# Nanobody mutations against a LysR family transcriptional regulator

Target, a LysR family transcriptional regulator from Alphaproteobacteria: MAKSDNLNRLAYFVAVFETGSFTLAAERLGVGKSIVSRQITQLERELGVFLLVRTTRKVAPSKAGQVFYMRCRKILALADQAFAEMSRMKTALQ

Starting nanobody binder, numbered sequentially along the chain: QVQLQESGGGLVQAGGSLRLSCAASGTTFSTKNVGWYRQAPGKERELVAGIVISGTTFYADSVKGRFTISRDNAKNTVYLQMNSLKPEDTAVYYCAVARPSYFGLYFGPAYWGQGTQVTVSS

Co-folded model of the target and the binder:
Amino acid sequence: MAKSDNLNRLAYFVAVFETGSFTLAAERLGVGKSIVSRQITQLERELGVFLLVRTTRKVAPSKAGQVFYMRCRKILALADQAFAEMSRMKTALQ
Amino acid sequence: QVQLQESGGGLVQAGGSLRLSCAASGTTFSTKNVGWYRQAPGKERELVAGIVISGTTFYADSVKGRFTISRDNAKNTVYLQMNSLKPEDTAVYYCAVARPSYFGLYFGPAYWGQGTQVTVSS
Repeated sequence: MAKSDNLNRLAYFVAVFETGSFTLAAERLGVGKSIVSRQITQLERELGVFLLVRTTRKVAPSKAGQVFYMRCRKILALADQAFAEMSRMKTALQ
Repeated sequence: QVQLQESGGGLVQAGGSLRLSCAASGTTFSTKNVGWYRQAPGKERELVAGIVISGTTFYADSVKGRFTISRDNAKNTVYLQMNSLKPEDTAVYYCAVARPSYFGLYFGPAYWGQGTQVTVSS
């Protein structure tokens, strides 16, 4: 795991990976910056590896973070597709 | 409204290089996640390389070290430099801009180019 009850943590990590910023990630997800930071720290603790590296003021992915991002992207895309399929099904039942 | 145009494909010998370009109108690459995908005959379209909003790049394992994605914001263009090409790289290559997802992030392509054929002969 990431355990299944922690799938939302994947989205926090992905947002920081893509924006390069905890602040921008928090804004995009509609949550507080401290929440994003805490959720990612907890994810890293559960995985036993660091996913992000802070140097000076910059946030960048570690090698493990790049690998994990590729998996998270597929997982979240499948989840997104599932919701989109239900929307299409709702329209087609009319 | 959003239009993506790939160019730079062609026939090349194994070990050779090609540089693909993707020019966009109706969207701005600097504010989007952009990816290169490829589709070989009889296979599903697969992600090859991507560049996210922050400028971070990522690659499929099969192309790491050989392909490089880059972005020129002034020209609103994304490139794929393909070196050390192999016959298994033969495919139609597509440029794509990702759409906002259910999670407010970007994973799946929303807009596709028409594709450019890359054929690598042995």

All structures and outcomes below are computed predictions, and none has been tested by experiment.

## Mutant 1

According to the prediction, changing S to P at position 101 and F to Y at position 107 makes the binder bind worse than the starting sequence. In the starting complex, these CDR3 residues rest against target helix residues, S101 against D80 and F107 against L76 and A77. The mutant cannot be placed reliably, and neither mutation can be singled out. The starting design remains the parent sequence.

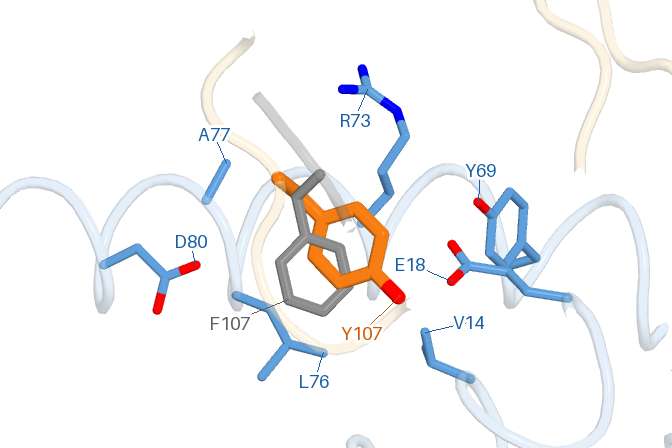
F to Y at position 107 near target R73, L76 and A77, with the old side chain gray, the new one orange and target residues blue. Dashes in these pictures mark polar contacts in a single prediction; the description keeps to bonds found in a majority of the models.

## Mutant 2

When G to T at position 104 is modeled, the complex is destabilized. Binder G104, in CDR3, only grazes target R28, and the mutant has no dependable binding mode. A β-branched side chain may restrict the shape of the loop. Glycine stays.

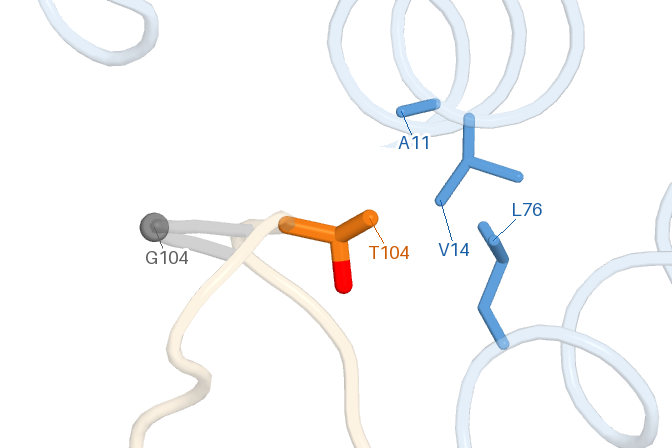
G to T at position 104, with target A11, V14 and L76.

## Mutant 3

With V to Y at position 52 and Y to F at position 102, the binder is predicted to bind far more loosely. In the parent sequence, V52 of CDR2 lies against target E18, while Y102 of CDR3 contacts target D80 and F83 and hydrogen bonds to D80 through its backbone. The mutant's placement is uncertain, so the added bulk at 52 and the lost hydroxyl at 102 cannot be told apart. Neither is kept.

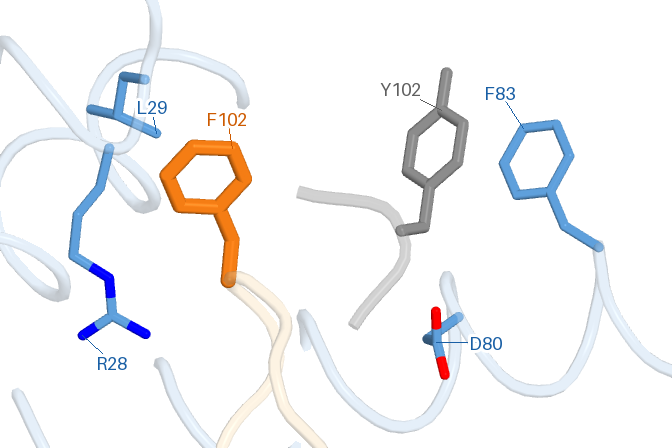
Y to F at position 102, superimposed on the earlier pose, with target D80 and F83.

## Mutant 4

For V to R at position 52 alone, predicted binding suffers greatly. Arginine might seem a natural partner for target E18, which binder V52 touches, but no reliable complex emerges. The site probably lacks room for a long, charged side chain. Valine is retained.

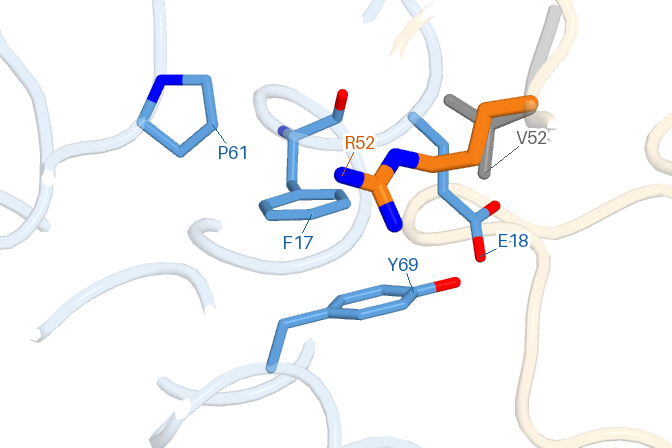
V to R at position 52, superimposed on the earlier pose, with target F17, E18 and Y69.

## Mutant 5

The prediction has the mutant with Y to F at position 106 and F to I at position 107 binding better than the parent sequence. Binder Y106 only brushes target E18, whereas F106 lies against target R28. I107 preserves the hydrophobic contact with target L76 and A77 and adds a backbone hydrogen bond to target R73.

Elsewhere, framework Y37 gains a hydrogen bond to target R73, and binder F58 and Y102 reach target F17 and A84, respectively. The smaller residue at 107 may let the binder seat more closely, although its effect is not isolated. This mutant becomes the parent sequence.

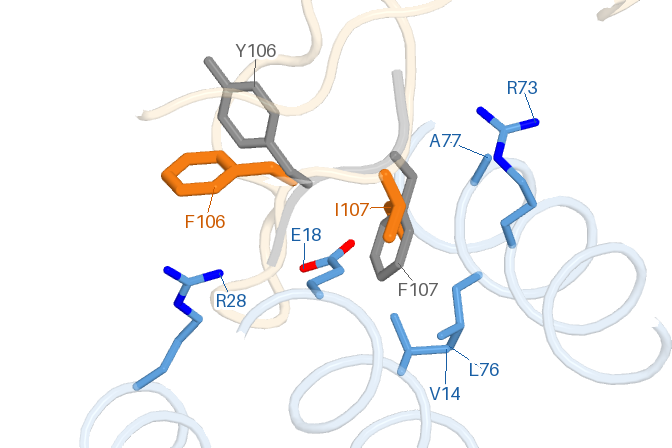
Y to F at position 106 and F to I at position 107, with target R28, R73, L76 and A77.

## Mutant 6

Modeling V to I at position 52 with Y to M at position 102 strongly destabilizes the complex. In the parent sequence, V52 fits against target F17 and E18, and Y102 spans target F83 and A84, with hydrogen bonds to D80 and S87. The mutant has no trustworthy placement. Crowding at 52 or loss of the ring at 102 could be responsible, and both mutations are dropped.

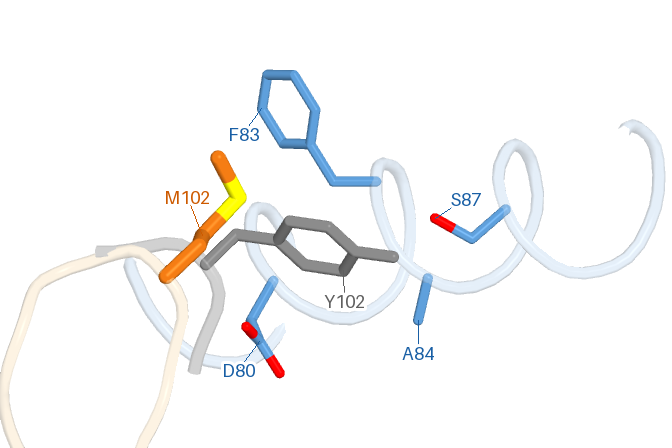
Y to M at position 102, with target D80, F83, A84 and S87.

## Mutant 7

Once G to D at position 104 is introduced, the binder is expected to bind far more loosely. Target R28 is within marginal reach of binder G104, yet the aspartate yields no credible complex in which to pair with it. So slight an original contact does not explain the loss. The parent sequence is unchanged.

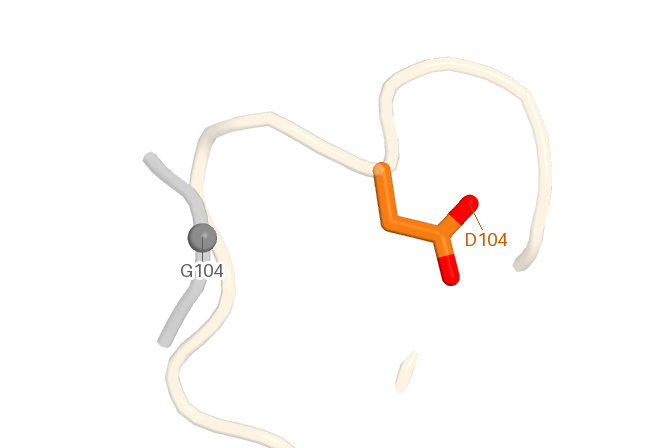
G to D at position 104, superimposed on the earlier pose, with no target residue near enough to draw.

## Mutant 8

In the case of S to D at position 54, predicted binding suffers severely. Binder S54, in CDR2, pairs backbone to backbone with target E18, also hydrogen bonds to that backbone through its side chain, and touches target T19. The mutant cannot be positioned with confidence. Aspartate cannot donate a hydrogen bond as serine does, and it would bring negative charge close to E18, so either effect may contribute. Serine stays.

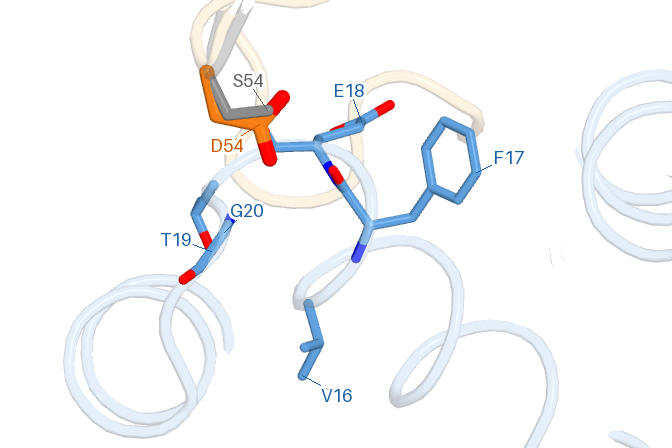
S to D at position 54, superimposed on the earlier pose, with target E18, T19 and G20.

## Mutant 9

According to the prediction, Y to H at position 102 leaves binding about the same. Histidine keeps the backbone hydrogen bond to target D80 and the contact with target F83, and forms a further hydrogen bond to D80. This may offset the lost contacts with target A84 and S87, and that of binder F58 with target R73. Another polar ring appears acceptable here, but the parent sequence keeps tyrosine.

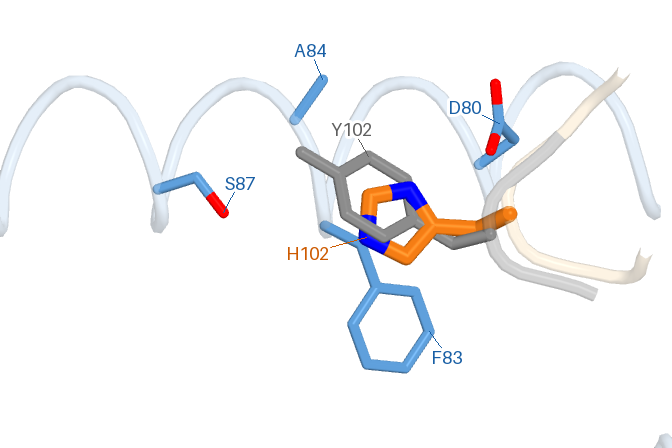
Y to H at position 102, with target D80, F83, A84 and S87.

## Mutant 10

When T to S at position 56 and I to V at position 107 are modeled, the complex is about as stable as before. In CDR2, S56 touches target F17 and P61 just as threonine does. V107 keeps target A77 and meets D80, but gives up L76 and the backbone hydrogen bond to R73. Binder V52 gains target Y69, while binder Y102 loses target A84 and S87. These shifts seem to balance, and the pair is not carried forward.

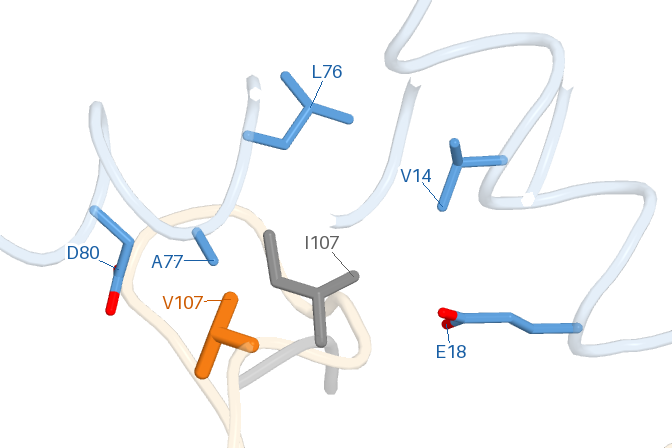
I to V at position 107, with target L76, A77 and D80.

## Mutant 11

With G to N at position 104 in place, the binder is predicted to bind much as before. Like glycine, asparagine only skims target R28. A salt bridge between binder R99 and target D80 disappears, as do the contacts of binder Y102 with target A84 and S87, at no evident net cost. Asparagine readily adopts backbone conformations typical of glycine, and its tolerance suggests that the similarly sized aspartate is disfavored for its charge. Glycine is retained.

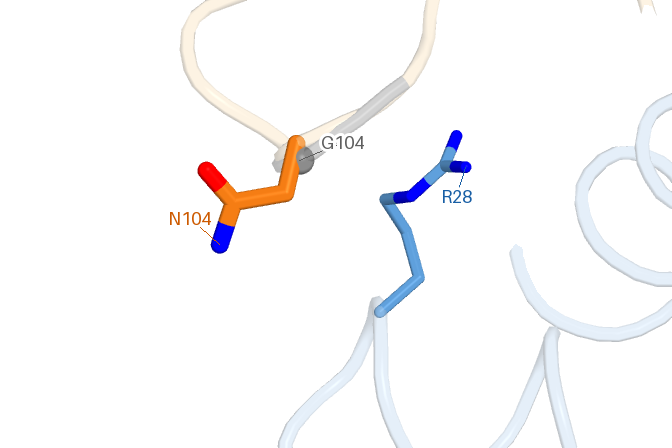
G to N at position 104, with target R28.

## Mutant 12

As for L to V at position 105, predicted binding improves. In CDR3, L105 contacts A11, V14 and A15 on a target helix, whereas V105 reaches only V14 and A15. Binder T57 gains a backbone hydrogen bond to target Q66, and binder Y102 loses its bond to target S87. The shorter hydrophobic side chain may fit this surface better and let the rest of the binder settle. This mutant is the new parent sequence.

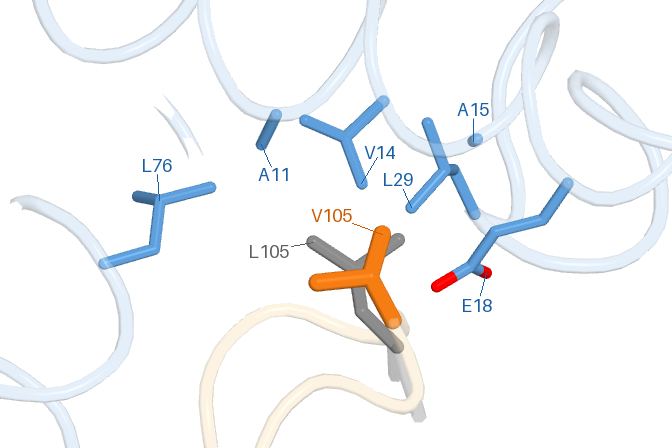
L to V at position 105, with target A11, V14 and A15.

## Mutant 13

The mutant with F to Y at position 106 and G to E at position 108 is predicted to bind better than the parent sequence. The restored tyrosine has the same contacts as F106, a backbone hydrogen bond to target E18 and packing against target R28. E108 touches target A77, where glycine has no consistent partner, while framework L47 loses target M70. The added CDR3 contact is a plausible source of the gain, though it is not tested alone. Both mutations are carried forward.

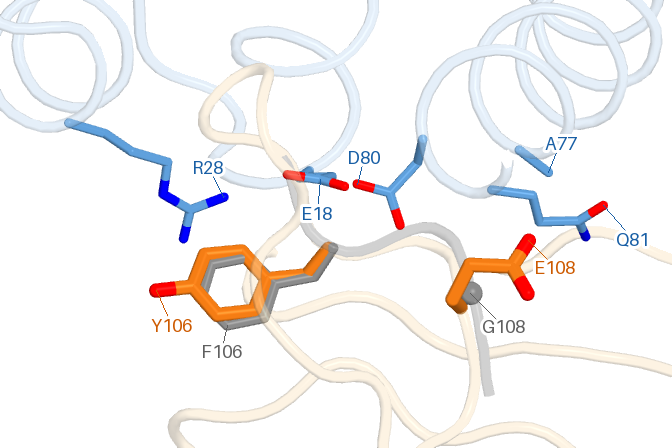
F to Y at position 106 and G to E at position 108, with target E18, R28 and A77.

## Mutant 14

When P to E at position 100 is modeled, the complex is stabilized. Neither residue at this CDR3 position touches the target consistently, so the contacts do not account for the gain. Removing proline's constraint on the backbone may help the loop take its bound shape. E100 joins the parent sequence.

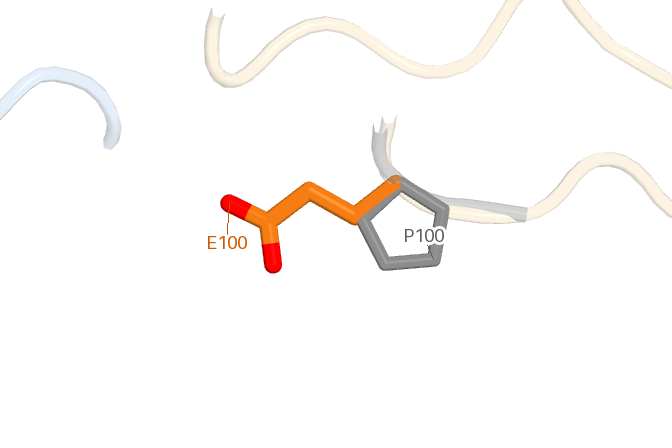
P to E at position 100, with no target residue near enough to draw.

## Mutant 15

Once G to F at position 104 is made, the binder is computed to bind far more loosely. Glycine lightly touches target R28 and L29, but phenylalanine finds no lasting contact. Binder S54 loses its side-chain hydrogen bond to the target E18 backbone, T57 its bond to target Q66, and S101 its contact with target D80. Losses in both CDR2 and CDR3 suggest that the bulky ring shifts the whole binder. Glycine stays.

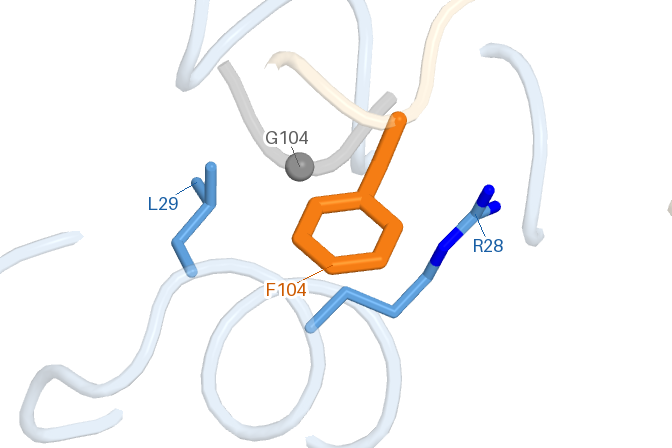
G to F at position 104, with target R28 and L29.

## Mutant 16

With T to Q at position 56 and R to Y at position 99, predicted binding suffers. Q56 keeps the contacts with target F17 and P61 and adds a hydrogen bond to target Q66. In CDR3, Y99 forfeits the salt bridge to target D80 and makes no stable contact, and binder Y37 and I107 both lose their hydrogen bonds to target R73. Mutant 11 loses the same salt bridge with little effect, so that loss alone may not explain the result. Neither mutation is kept.

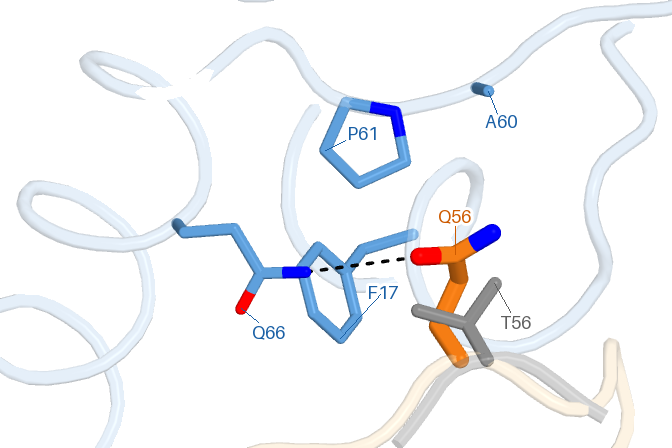
T to Q at position 56, with target F17, P61 and Q66.

## Mutant 17

According to the prediction, combining S to Y at position 54 with Y to L at position 102 gives far worse binding than the parent sequence. Y54 keeps the backbone pairing with target E18 and touches T19 and loop residue G20, but lacks serine's additional hydrogen bond. L102 retains target D80 and F83 but not A84. Either the small hydrogen bond donor or the aromatic ring may be missed, and the pair is discarded.

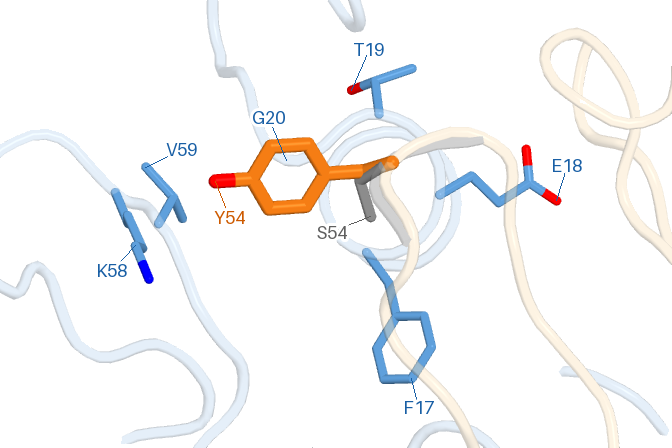
S to Y at position 54, with target E18, T19 and G20.

## Mutant 18

Modeling K to N at position 32 with I to F at position 107 greatly destabilizes the complex. Position 32, in CDR1, has no consistent target contact in either form. F107 keeps the contacts of isoleucine and also leans on target R73, and binder L47 regains target M70. However, binder E108 now lies near the like charge of target D80, and binder S54 loses its side-chain bond to the target E18 backbone. The larger ring may displace its neighbors, though an indirect effect of N32 is possible. The parent sequence stands.

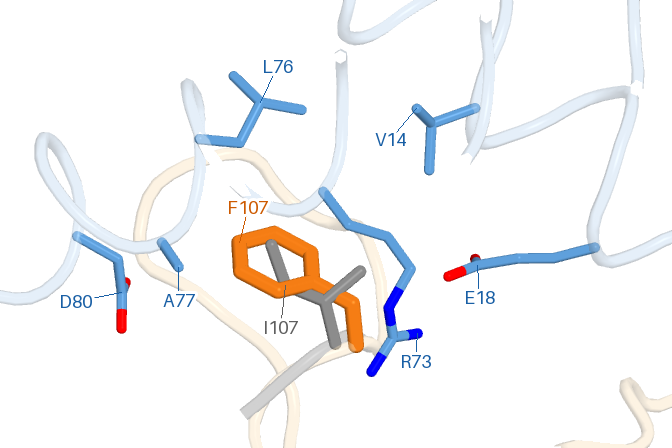
I to F at position 107, with target R73, L76, A77 and D80.

## Mutant 19

With E to P at position 100 and I to Y at position 107, the binder is expected to bind far more loosely. Position 100 still makes no lasting target contact. Y107 adds a hydrogen bond to the target L76 backbone and, like binder Y102, now rests against target D80. Meanwhile, binder T57 loses its bond to target Q66, and binder R99 its salt bridge to target D80. Restoring proline undoes the gain of mutant 14 and probably explains part of the decline, with the ring at 107 perhaps adding to it. Neither mutation is kept.

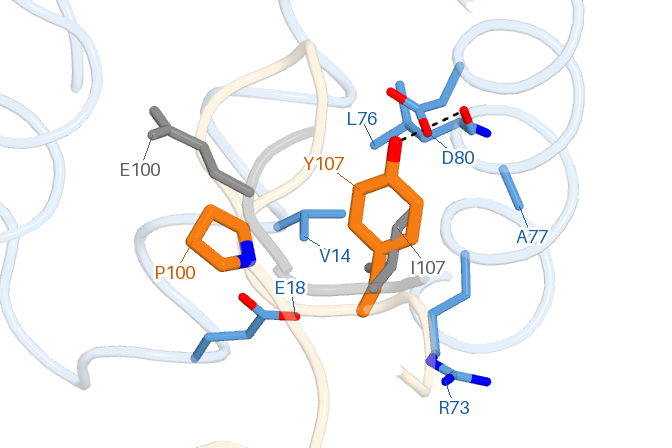
E to P at position 100 and I to Y at position 107, with target R73, L76, A77 and D80.

## Final design and target preferences

The best design overall is mutant 14: QVQLQESGGGLVQAGGSLRLSCAASGTTFSTKNVGWYRQAPGKERELVAGIVISGTTFYADSVKGRFTISRDNAKNTVYLQMNSLKPEDTAVYYCAVARESYFGVYIEPAYWGQGTQVTVSS

It is predicted to bind far better than the starting design, with a confidently modeled interface. Its net mutations all lie in CDR3: P to E at position 100, L to V at position 105, F to I at position 107 and G to E at position 108.

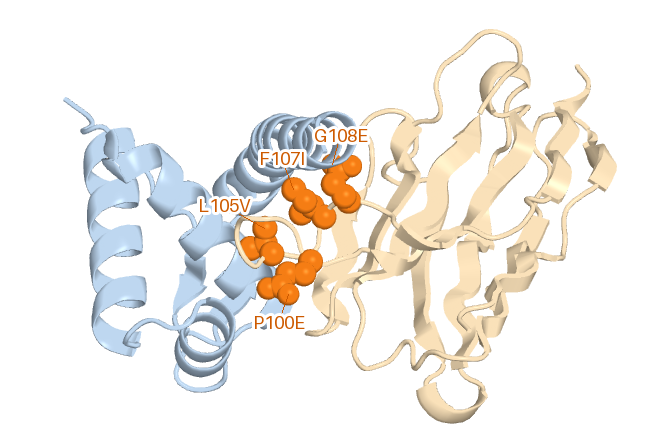
The final complex, with the target pale blue, the binder pale orange and the side chains that differ from the start as orange spheres.

The predictions favor a binder that surrounds target E18, with hydrogen bonds from N33 and the backbones of I53, S54 and Y106. In CDR2 they favor compact side chains: valine at 52 against target F17 and E18, and serine at 54 as a hydrogen bond donor. Binder F58 supplies a ring against target F17, Y69, M70 and R73, and framework Y37 and L47 also engage R73.

In CDR3, the predictions favor modest aliphatic residues, with V105 against target V14 and A15, and I107 against target L76 and A77. Rings suit position 102, where tyrosine or histidine meets target F83, and position 106, where tyrosine or phenylalanine meets target R28. Binder F103, never varied, covers target L76, A79, D80 and F83, while R99 pairs with D80 and E108 touches A77. Glutamate is preferred to proline at 100, and glycine or asparagine suits 104.

The predictions argue against arginine at 52, aspartate at 54, and threonine, aspartate or phenylalanine at 104. Aromatic residues at 52, 54 and 107 also appear unfavorable, although each is tested only alongside another mutation.